Binder design notes on an actinomycete SnoaL-like protein

The target is a SnoaL-like domain-containing protein from Actinomycetes.

Target sequence: MSERDHPTTPAPAPAPTAPTAPTAPTAPTDLYRHGLQLLLDKDIDGWVALFDDHAVFEFPFAPDGYPKRLEGRAAIAAYMRDYPDHVDLHAFPYLEIHRTEAPDTLVVEMRAVGRIVATGAPYEMAYIAVVTVVQGRITHYRDYWNPLAVPASMNEAKAPLSPAS

Starting binder sequence: MGNWFPVVLAALFEAAEENAKKPVLLELVRVLVEYYGRVMPADGDSEEIEERAERLEEKVENASDDDLRELLRDVAEFFRLIARRRR

Predicted starting complex, target first:
């Protein structure tokens, strides 16, 4: 008969992770790098979770007719929800993150590469972002995408693309 | 990354301008409805956008290849009309 009828007392399991605590880094530079990896992994829910509930996302150089400002995490989520269905993001071959005299604010220079899913054409963009991170959450994101990446014929929905000629 | 909509829209128009094909025109209409009709509606115009999109999609589906260039102009006009409301 076995003498091992009573269990040994193991060390307690780690406490479950609280649902309100972010799993992401809290330092602004590390948090931003983590966000880019979430986009590469096509984890839009995870990326959205980095934003404060009242975060503001702006596109300061956007022409009229295109998004200029998204207010709140819900609006940011709605805009980005289907991003991977449209852009197959592959890499950031260039990334420079600059700390500023405002310790919560970063300036990021980057180049992103991927594929536009619907056409198979290369996606290749260079832009600057100004990002403010407070207490481990993005509170403000300005995406200074280059309006020259969109042909002038598309600005303010003025002229159609030229007919086949 | 946040510029996906304008970039994807521009790429689709460029592809359609180079060689207008039904799948590209249908995807153009779909992306416009997705963004302007669902994500960023203005003044309760989602139903109007959906109805116009359905008519355009039906025209594209039934079009001959010779008509697709003219339908591209209709899709561009659809874009211009709804984009102006979001100034």
């Amino acid at each position: 008969m076995s003498e091992r009828d009573h269990p040994t007392t193991p060390a307690p399991a780690p406490a479950p992770t609280a649902p309100t605590a972010p799993t992401a880094p809290t330092a602004p530079t590390d948090l931003y790098r983590h966000g880019l990896q979430l986009l590469l992994d096509k984890d839009i829910d995870g990326w959205v979770a980095l934003f404060d509930d009242h975060a503001v996302f702006e596109f300061p150089f956007a022409p009229d007719g295109y998004p200029k400002r998204l207010e709140g995490r819900a609006a940011i989520a709605a805009y980005m929800r289907d991003y991977p269905d449209h852009v197959d993001l592959h890499a950031f071959p260039y990334l420079e993150i600059h700390r500023t005299e405002a310790p919560d604010t970063l300036v990021v220079e980057m180049r992103a590469v991927g594929r536009i899913v619907a056409t198979g054409a290369p996606y290749e963009m260079a832009y600057i972002a100004v990002v403010t991170v407070v207490q481990g959450r993005i509170t403000h994101y300005r995406d200074y995408w280059n309006p020259l990446a969109v042909p002038a014929s598309m600005n303010e929905a003025k002229a159609p693309l030229s007919p086949a000629s | 990354m946040g510029n996906w909509f304008p970039v994807v829209l521009a790429a689709l128009f460029e592809a359609a301008e180079e060689n207008a094909k039904k799948p590209v025109l249908l995807e153009l209409v779909r992306v416009l409805v997705e963004y302007y009709g669902r994500v960023m509606p203005a003044d309760g115009d989602s139903e109007e956008i959906e109805e116009r999109a359905e008519r355009l999609e039906e025209k594209v589906e039934n079009a001959s290849d010779d008509d697709l260039r003219e339908l591209l102009r209709d899709v561009a006009e659809f874009f211009r009309l709804i984009a102006r409301r979001r100034r």

All structures and outcomes here are computed, and none has been confirmed by experiment.

The first variant changes Tyr36 to Asn in the binder's second helix, where the tyrosine hydrogen bonds to the backbone of target Gly65. Predicted binding deteriorates versus the baseline, the best design so far. Asn36 makes no lasting contact, probably because it is too short. The binder's Tyr35 takes over the bond but leaves target Tyr79.

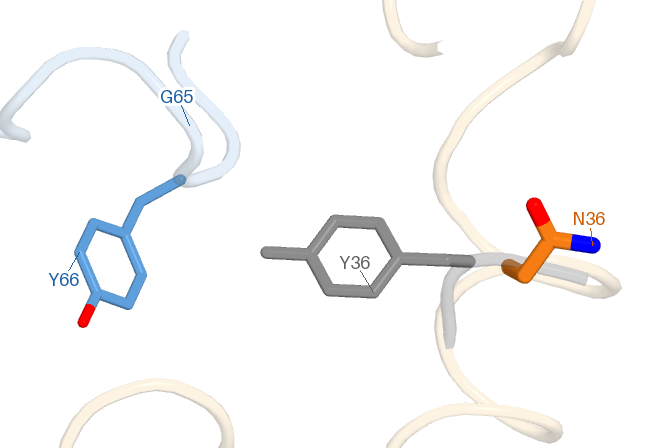
Tyr36 to Asn near target Gly65 and Tyr66, with the old side chain gray, the new one orange and target residues blue. Throughout, dashed lines are the polar contacts of just the one model drawn; the text counts only contacts that most of the models share.

Next is Trp4 to Arg in the binder's first helix. The tryptophan lies against target Tyr79, Tyr83 and His86 and hydrogen bonds to the Tyr79 backbone. This variant is predicted to lose affinity. Arginine keeps that bond and adds one to His86, but stops packing against Tyr79. This aromatic patch seems to prefer a broad ring to a flexible, charged chain.

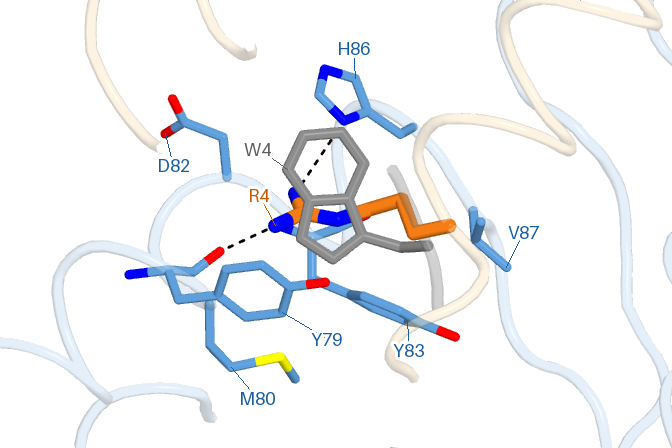
Trp4 to Arg among target Tyr79, Met80, Asp82, Tyr83, His86 and Val87.

Arg69, in the binder's fourth helix, only grazes target Pro163 and Ala164. If the binder takes on Arg69 to Glu, its engagement with the target will likely be preserved. Glutamate finds no regular partner, so charge at this peripheral spot appears unimportant.

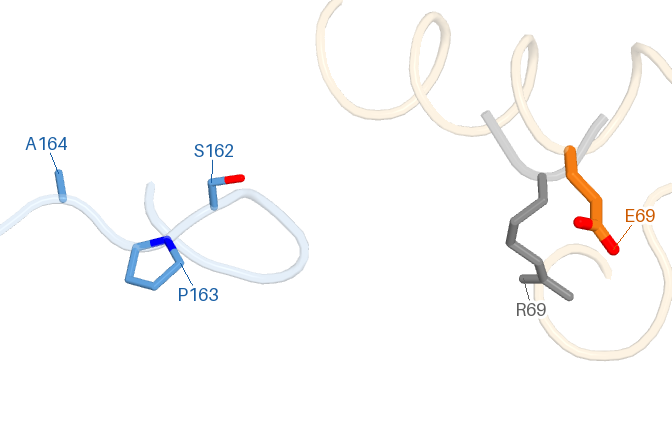
Arg69 to Glu near target Ser162, Pro163 and Ala164.

Arg38 to Lys alters a residue in the binder's second helix that has no persistent target contact. Modelled binding holds steady. Lysine also stays free of the target, and exchanging long, positive side chains presumably changes little.

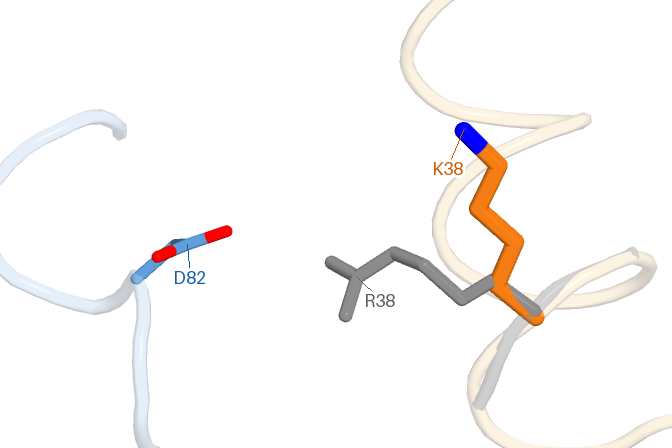
Arg38 to Lys near target Asp82.

Val39 to Tyr enlarges the neighbouring binder residue, which rests on target Ala78 and Tyr79. The variant has lower predicted affinity. Tyrosine reaches only those same residues, suggesting that its extra bulk is awkward to fit and brings nothing in return.

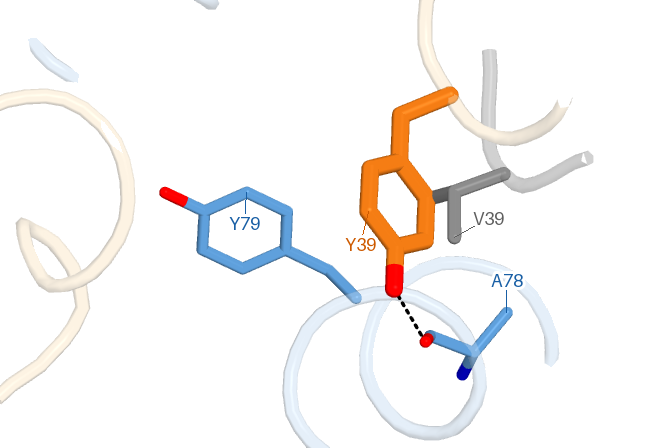
Val39 to Tyr beside target Ala78 and Tyr79.

Arg38 to Leu puts a hydrophobic residue where the binder's arginine has no regular partner. Engagement is expected to be severely impaired. Leucine settles against target Ala78 and Tyr79, while binder Tyr35 leaves Tyr79, Tyr36 cedes its Gly65 bond to Tyr35, and Leu12 leaves target Thr119. Unlike lysine, leucine may draw this spot onto the target at the expense of the surrounding fit.

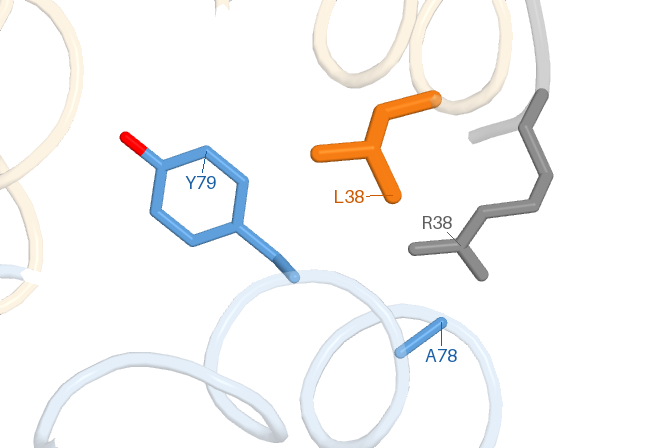
Arg38 to Leu beside target Ala78 and Tyr79, with the old binder laid onto the new pose.

Arg80 to Leu falls in the binder's fourth helix, where arginine lies along target Lys158, Ala159 and Pro160. Computed binding stays level with the baseline. Leucine touches Ala157 and Lys158 instead, so this target loop seems to accept either side chain.

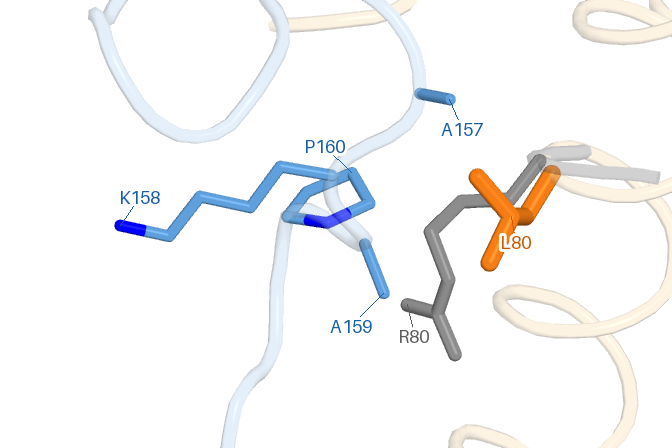
Arg80 to Leu alongside target Ala157, Lys158, Ala159 and Pro160.

Pro6 to Tyr replaces a compact residue of the binder's first helix, nestled against target Tyr66 and Trp145. The variant loses affinity in the prediction. Tyrosine keeps both contacts and reaches Val150 and Met154, but the pose shifts. Binder Leu9 and Phe13 lose target Met154, and Asn3 loses its hydrogen bond to target Tyr123. The larger ring probably pushes the helix out of place.

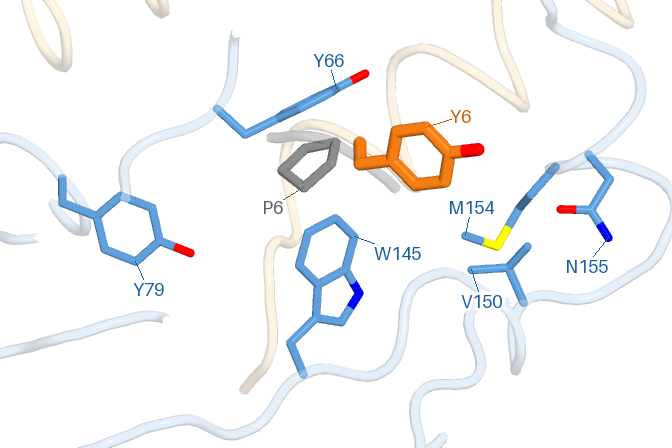
Pro6 to Tyr among target Tyr66, Tyr79, Trp145, Val150, Met154 and Asn155.

Ala11, further along that helix, touches target Ile116. With Ala11 to Ser, engagement will likely be enhanced. Serine keeps the contact and hydrogen bonds to target Thr119, so the gain plausibly comes from adding a hydroxyl with little extra bulk. This variant becomes the baseline, and Ser11 is carried forward.

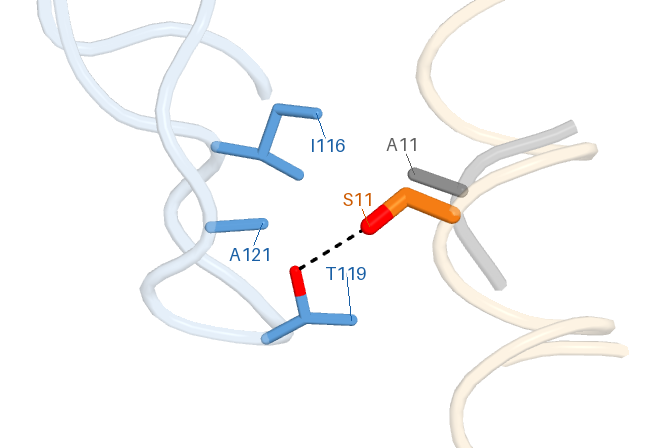
Ala11 to Ser near target Ile116, Thr119 and Ala121.

Arg84 to Leu affects a residue of the binder's fourth helix that brushes the target loop from Ala157 to Pro160. Predicted binding is about the same as for the new baseline. Leucine makes no lasting contact, implying that the arginine's light touch contributes little.

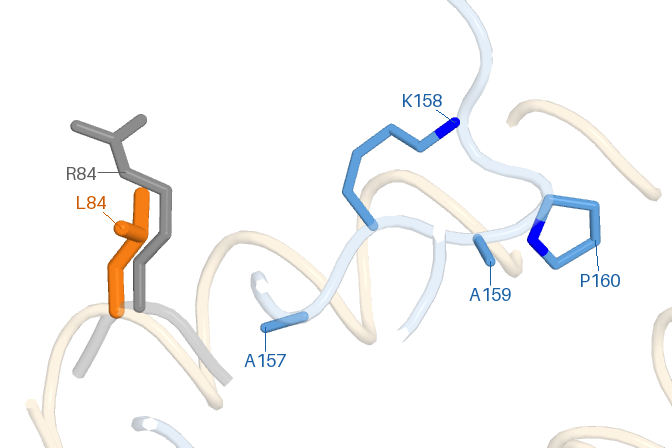
Arg84 to Leu near target Ala157, Lys158, Ala159 and Pro160.

Asn3 to Pro sits just before the binder's first helix, where asparagine hydrogen bonds to target Tyr123 and touches Trp145. The variant is expected to lose affinity. Proline retains Trp145 but cannot make the bond. Binder Gly2 also loses its backbone bond to target Tyr79, and Trp4 its packing there, perhaps because proline constrains the adjoining backbone.

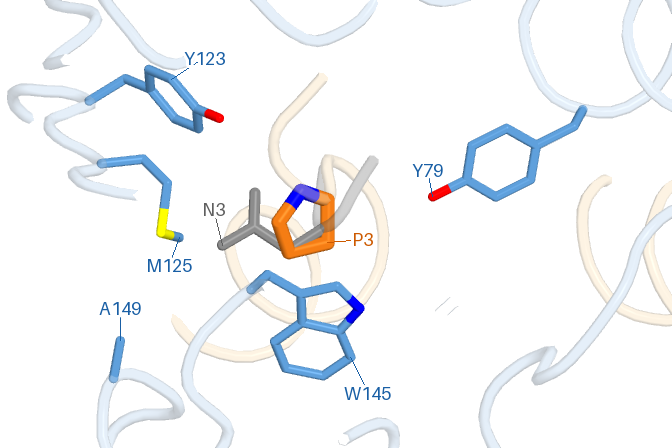
Asn3 to Pro among target Tyr79, Tyr123, Met125, Trp145 and Ala149.

Tyr36 to Arg revisits the binder residue bonded to the target's Gly65 backbone. Engagement will likely be impaired. Arginine forms no stable contact, and binder Tyr35 again picks up Gly65 while leaving target Tyr79. Since neither a short nor a long polar residue substitutes, the rigid ring may be what positions the hydrogen bond donor.

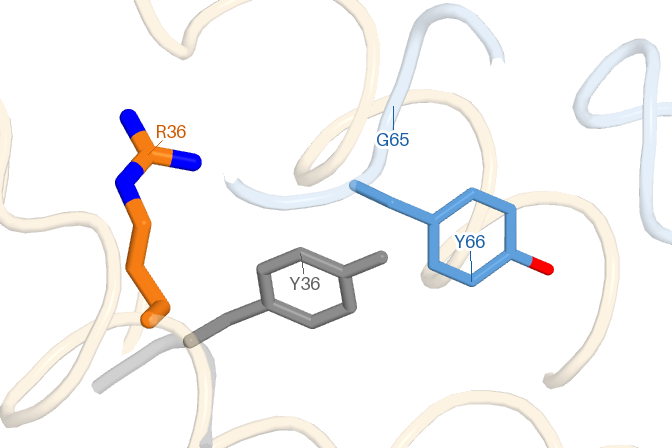
Tyr36 to Arg near target Gly65 and Tyr66.

Phe5 to Ile removes a ring in the binder's first helix that leans on target Tyr66. Modelled binding falls below the baseline. Isoleucine touches target Tyr79 instead, while binder Tyr35 loses Tyr79 and Asn3 loses its bond to target Tyr123. A shorter, branched side chain apparently cannot replace the aromatic contact.

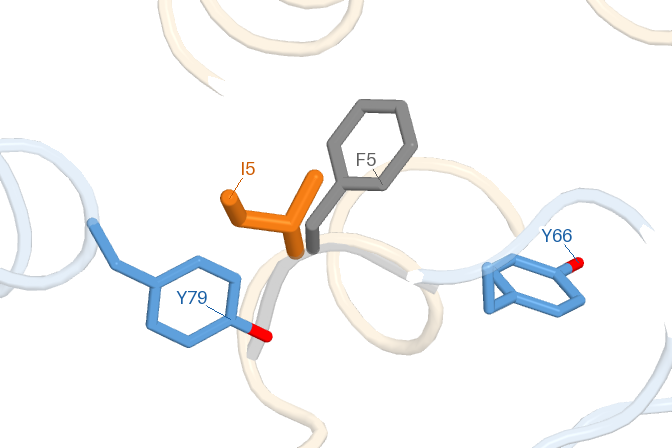
Phe5 to Ile near target Tyr66 and Tyr79.

Leu12 to Thr shortens a residue in the same helix that covers target Ala118 and Thr119. The variant suffers a large loss of predicted affinity. Threonine reaches only Thr119, and binder Ser11 loses its hydrogen bond. A new salt bridge from binder Arg87 to target Asp64 does not compensate. Leucine's hydrophobic bulk may hold this loop where serine can bond to it.

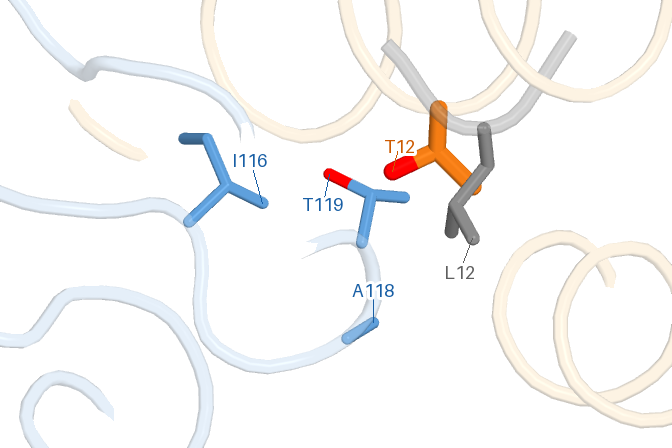
Leu12 to Thr near target Ile116, Ala118 and Thr119.

Glu27, in the binder's second helix, also touches target Ala118. If the binder takes on Glu27 to Ile, its engagement is expected to weaken. Isoleucine keeps that contact and nothing else visibly changes, so the contacts leave the loss unexplained.

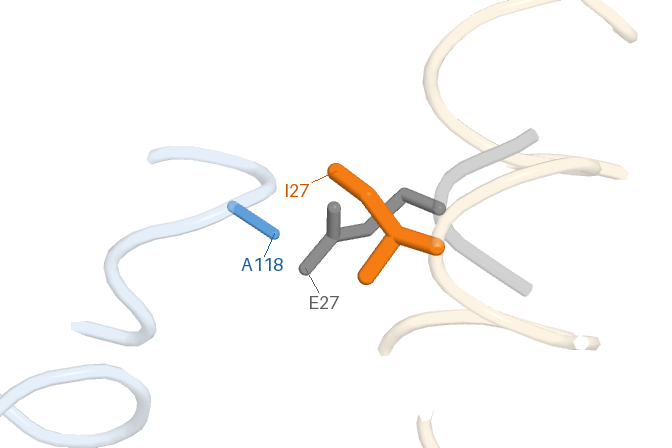
Glu27 to Ile beside target Ala118.

Val8 to Ser makes a polar residue of one in the binder's first helix that sits against target His86 and Ile116. Predicted binding deteriorates sharply. The binder can no longer be placed reliably, so the new contacts are unknown. Valine probably fills a hydrophobic space that the smaller serine cannot.

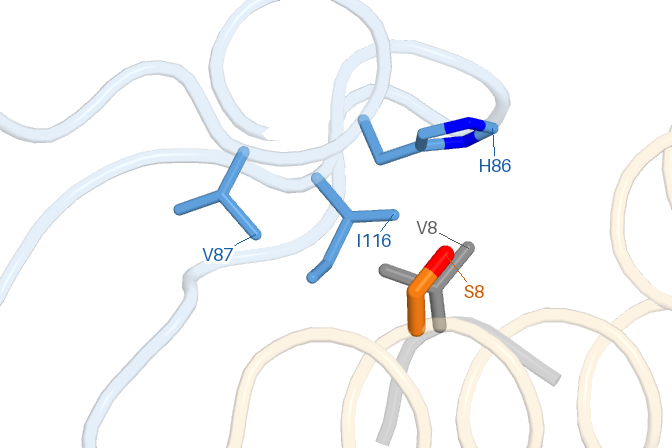
Val8 to Ser near target His86, Val87 and Ile116.

Val39 to Ala trims a binder side chain that, in this baseline, rests on target Tyr79. The variant loses computed affinity. Alanine only skims Ala78, and binder Glu34 loses its hydrogen bond to target His86. Together with the tyrosine result, this suggests that the site suits a medium-sized side chain.

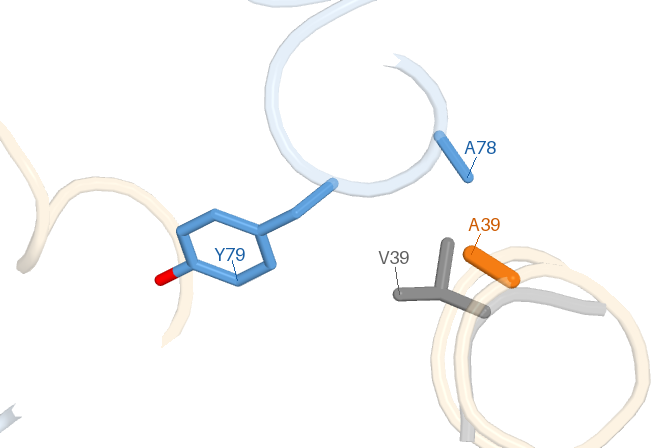
Val39 to Ala beside target Ala78 and Tyr79.

Tyr35 to Ile removes a ring in the binder's second helix that contacts target Pro67 and Tyr79. Engagement will likely be enhanced. Isoleucine keeps Tyr79, binder Phe5 now reaches Pro67, and binder Ala83 meets target Gly65. The smaller residue may let this target loop settle closer to the binder. This replacement is kept.

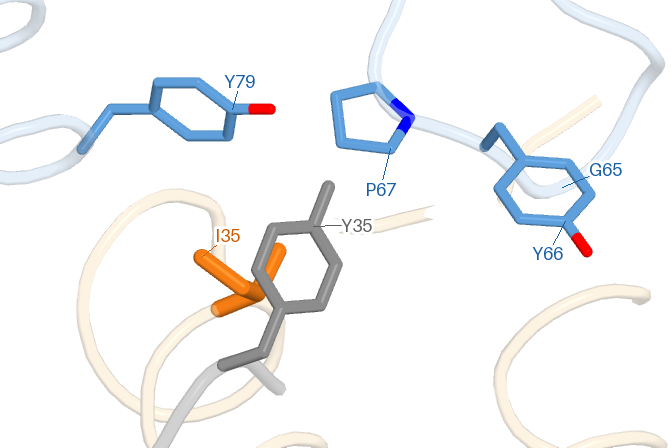
Tyr35 to Ile near target Gly65, Tyr66, Pro67 and Tyr79.

The best design overall combines Ala11 to Ser with Tyr35 to Ile. It is predicted to bind far better than the starting design, and its interface is modelled with confidence.

Final binder sequence: MGNWFPVVLASLFEAAEENAKKPVLLELVRVLVEIYGRVMPADGDSEEIEERAERLEEKVENASDDDLRELLRDVAEFFRLIARRRR

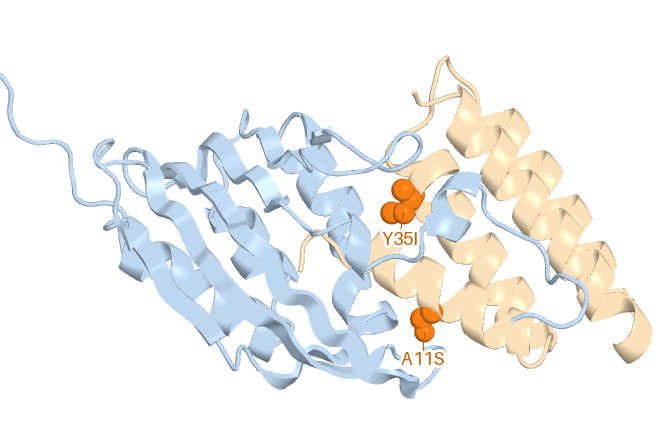
The final complex, with the target pale blue, the binder pale orange and the side chains that differ from the start as orange spheres.

The predictions favor a binder whose N-terminus and first helix carry the interface. They prefer a hydrogen-bonding Asn3 at target Tyr123, aromatic Trp4 against target Tyr79, Tyr83 and His86, aromatic Phe5 at target Tyr66, and compact Pro6 beside target Trp145. Around target Ile116 and Thr119, they favor hydrophobic Val8 and Leu12 with a small hydroxyl at position 11. The binder's Met1, Gly2, Val7, Leu9, Phe13 and Phe79 also make contacts but are untested.

In the binder's second helix, the predictions favor medium-sized, branched residues at 35 and 39 against target Tyr79, tyrosine at 36 for the target's Gly65 backbone, arginine or lysine at 38, and glutamate over isoleucine at 27. Binder positions 69, 80 and 84 tolerate the replacements tried. The changes to avoid most are small polar residues at 8 or 12 and leucine at 38, followed by proline at 3 and bulky rings at 6 or 39, since a side chain that reaches more of the target can still cost the surrounding fit.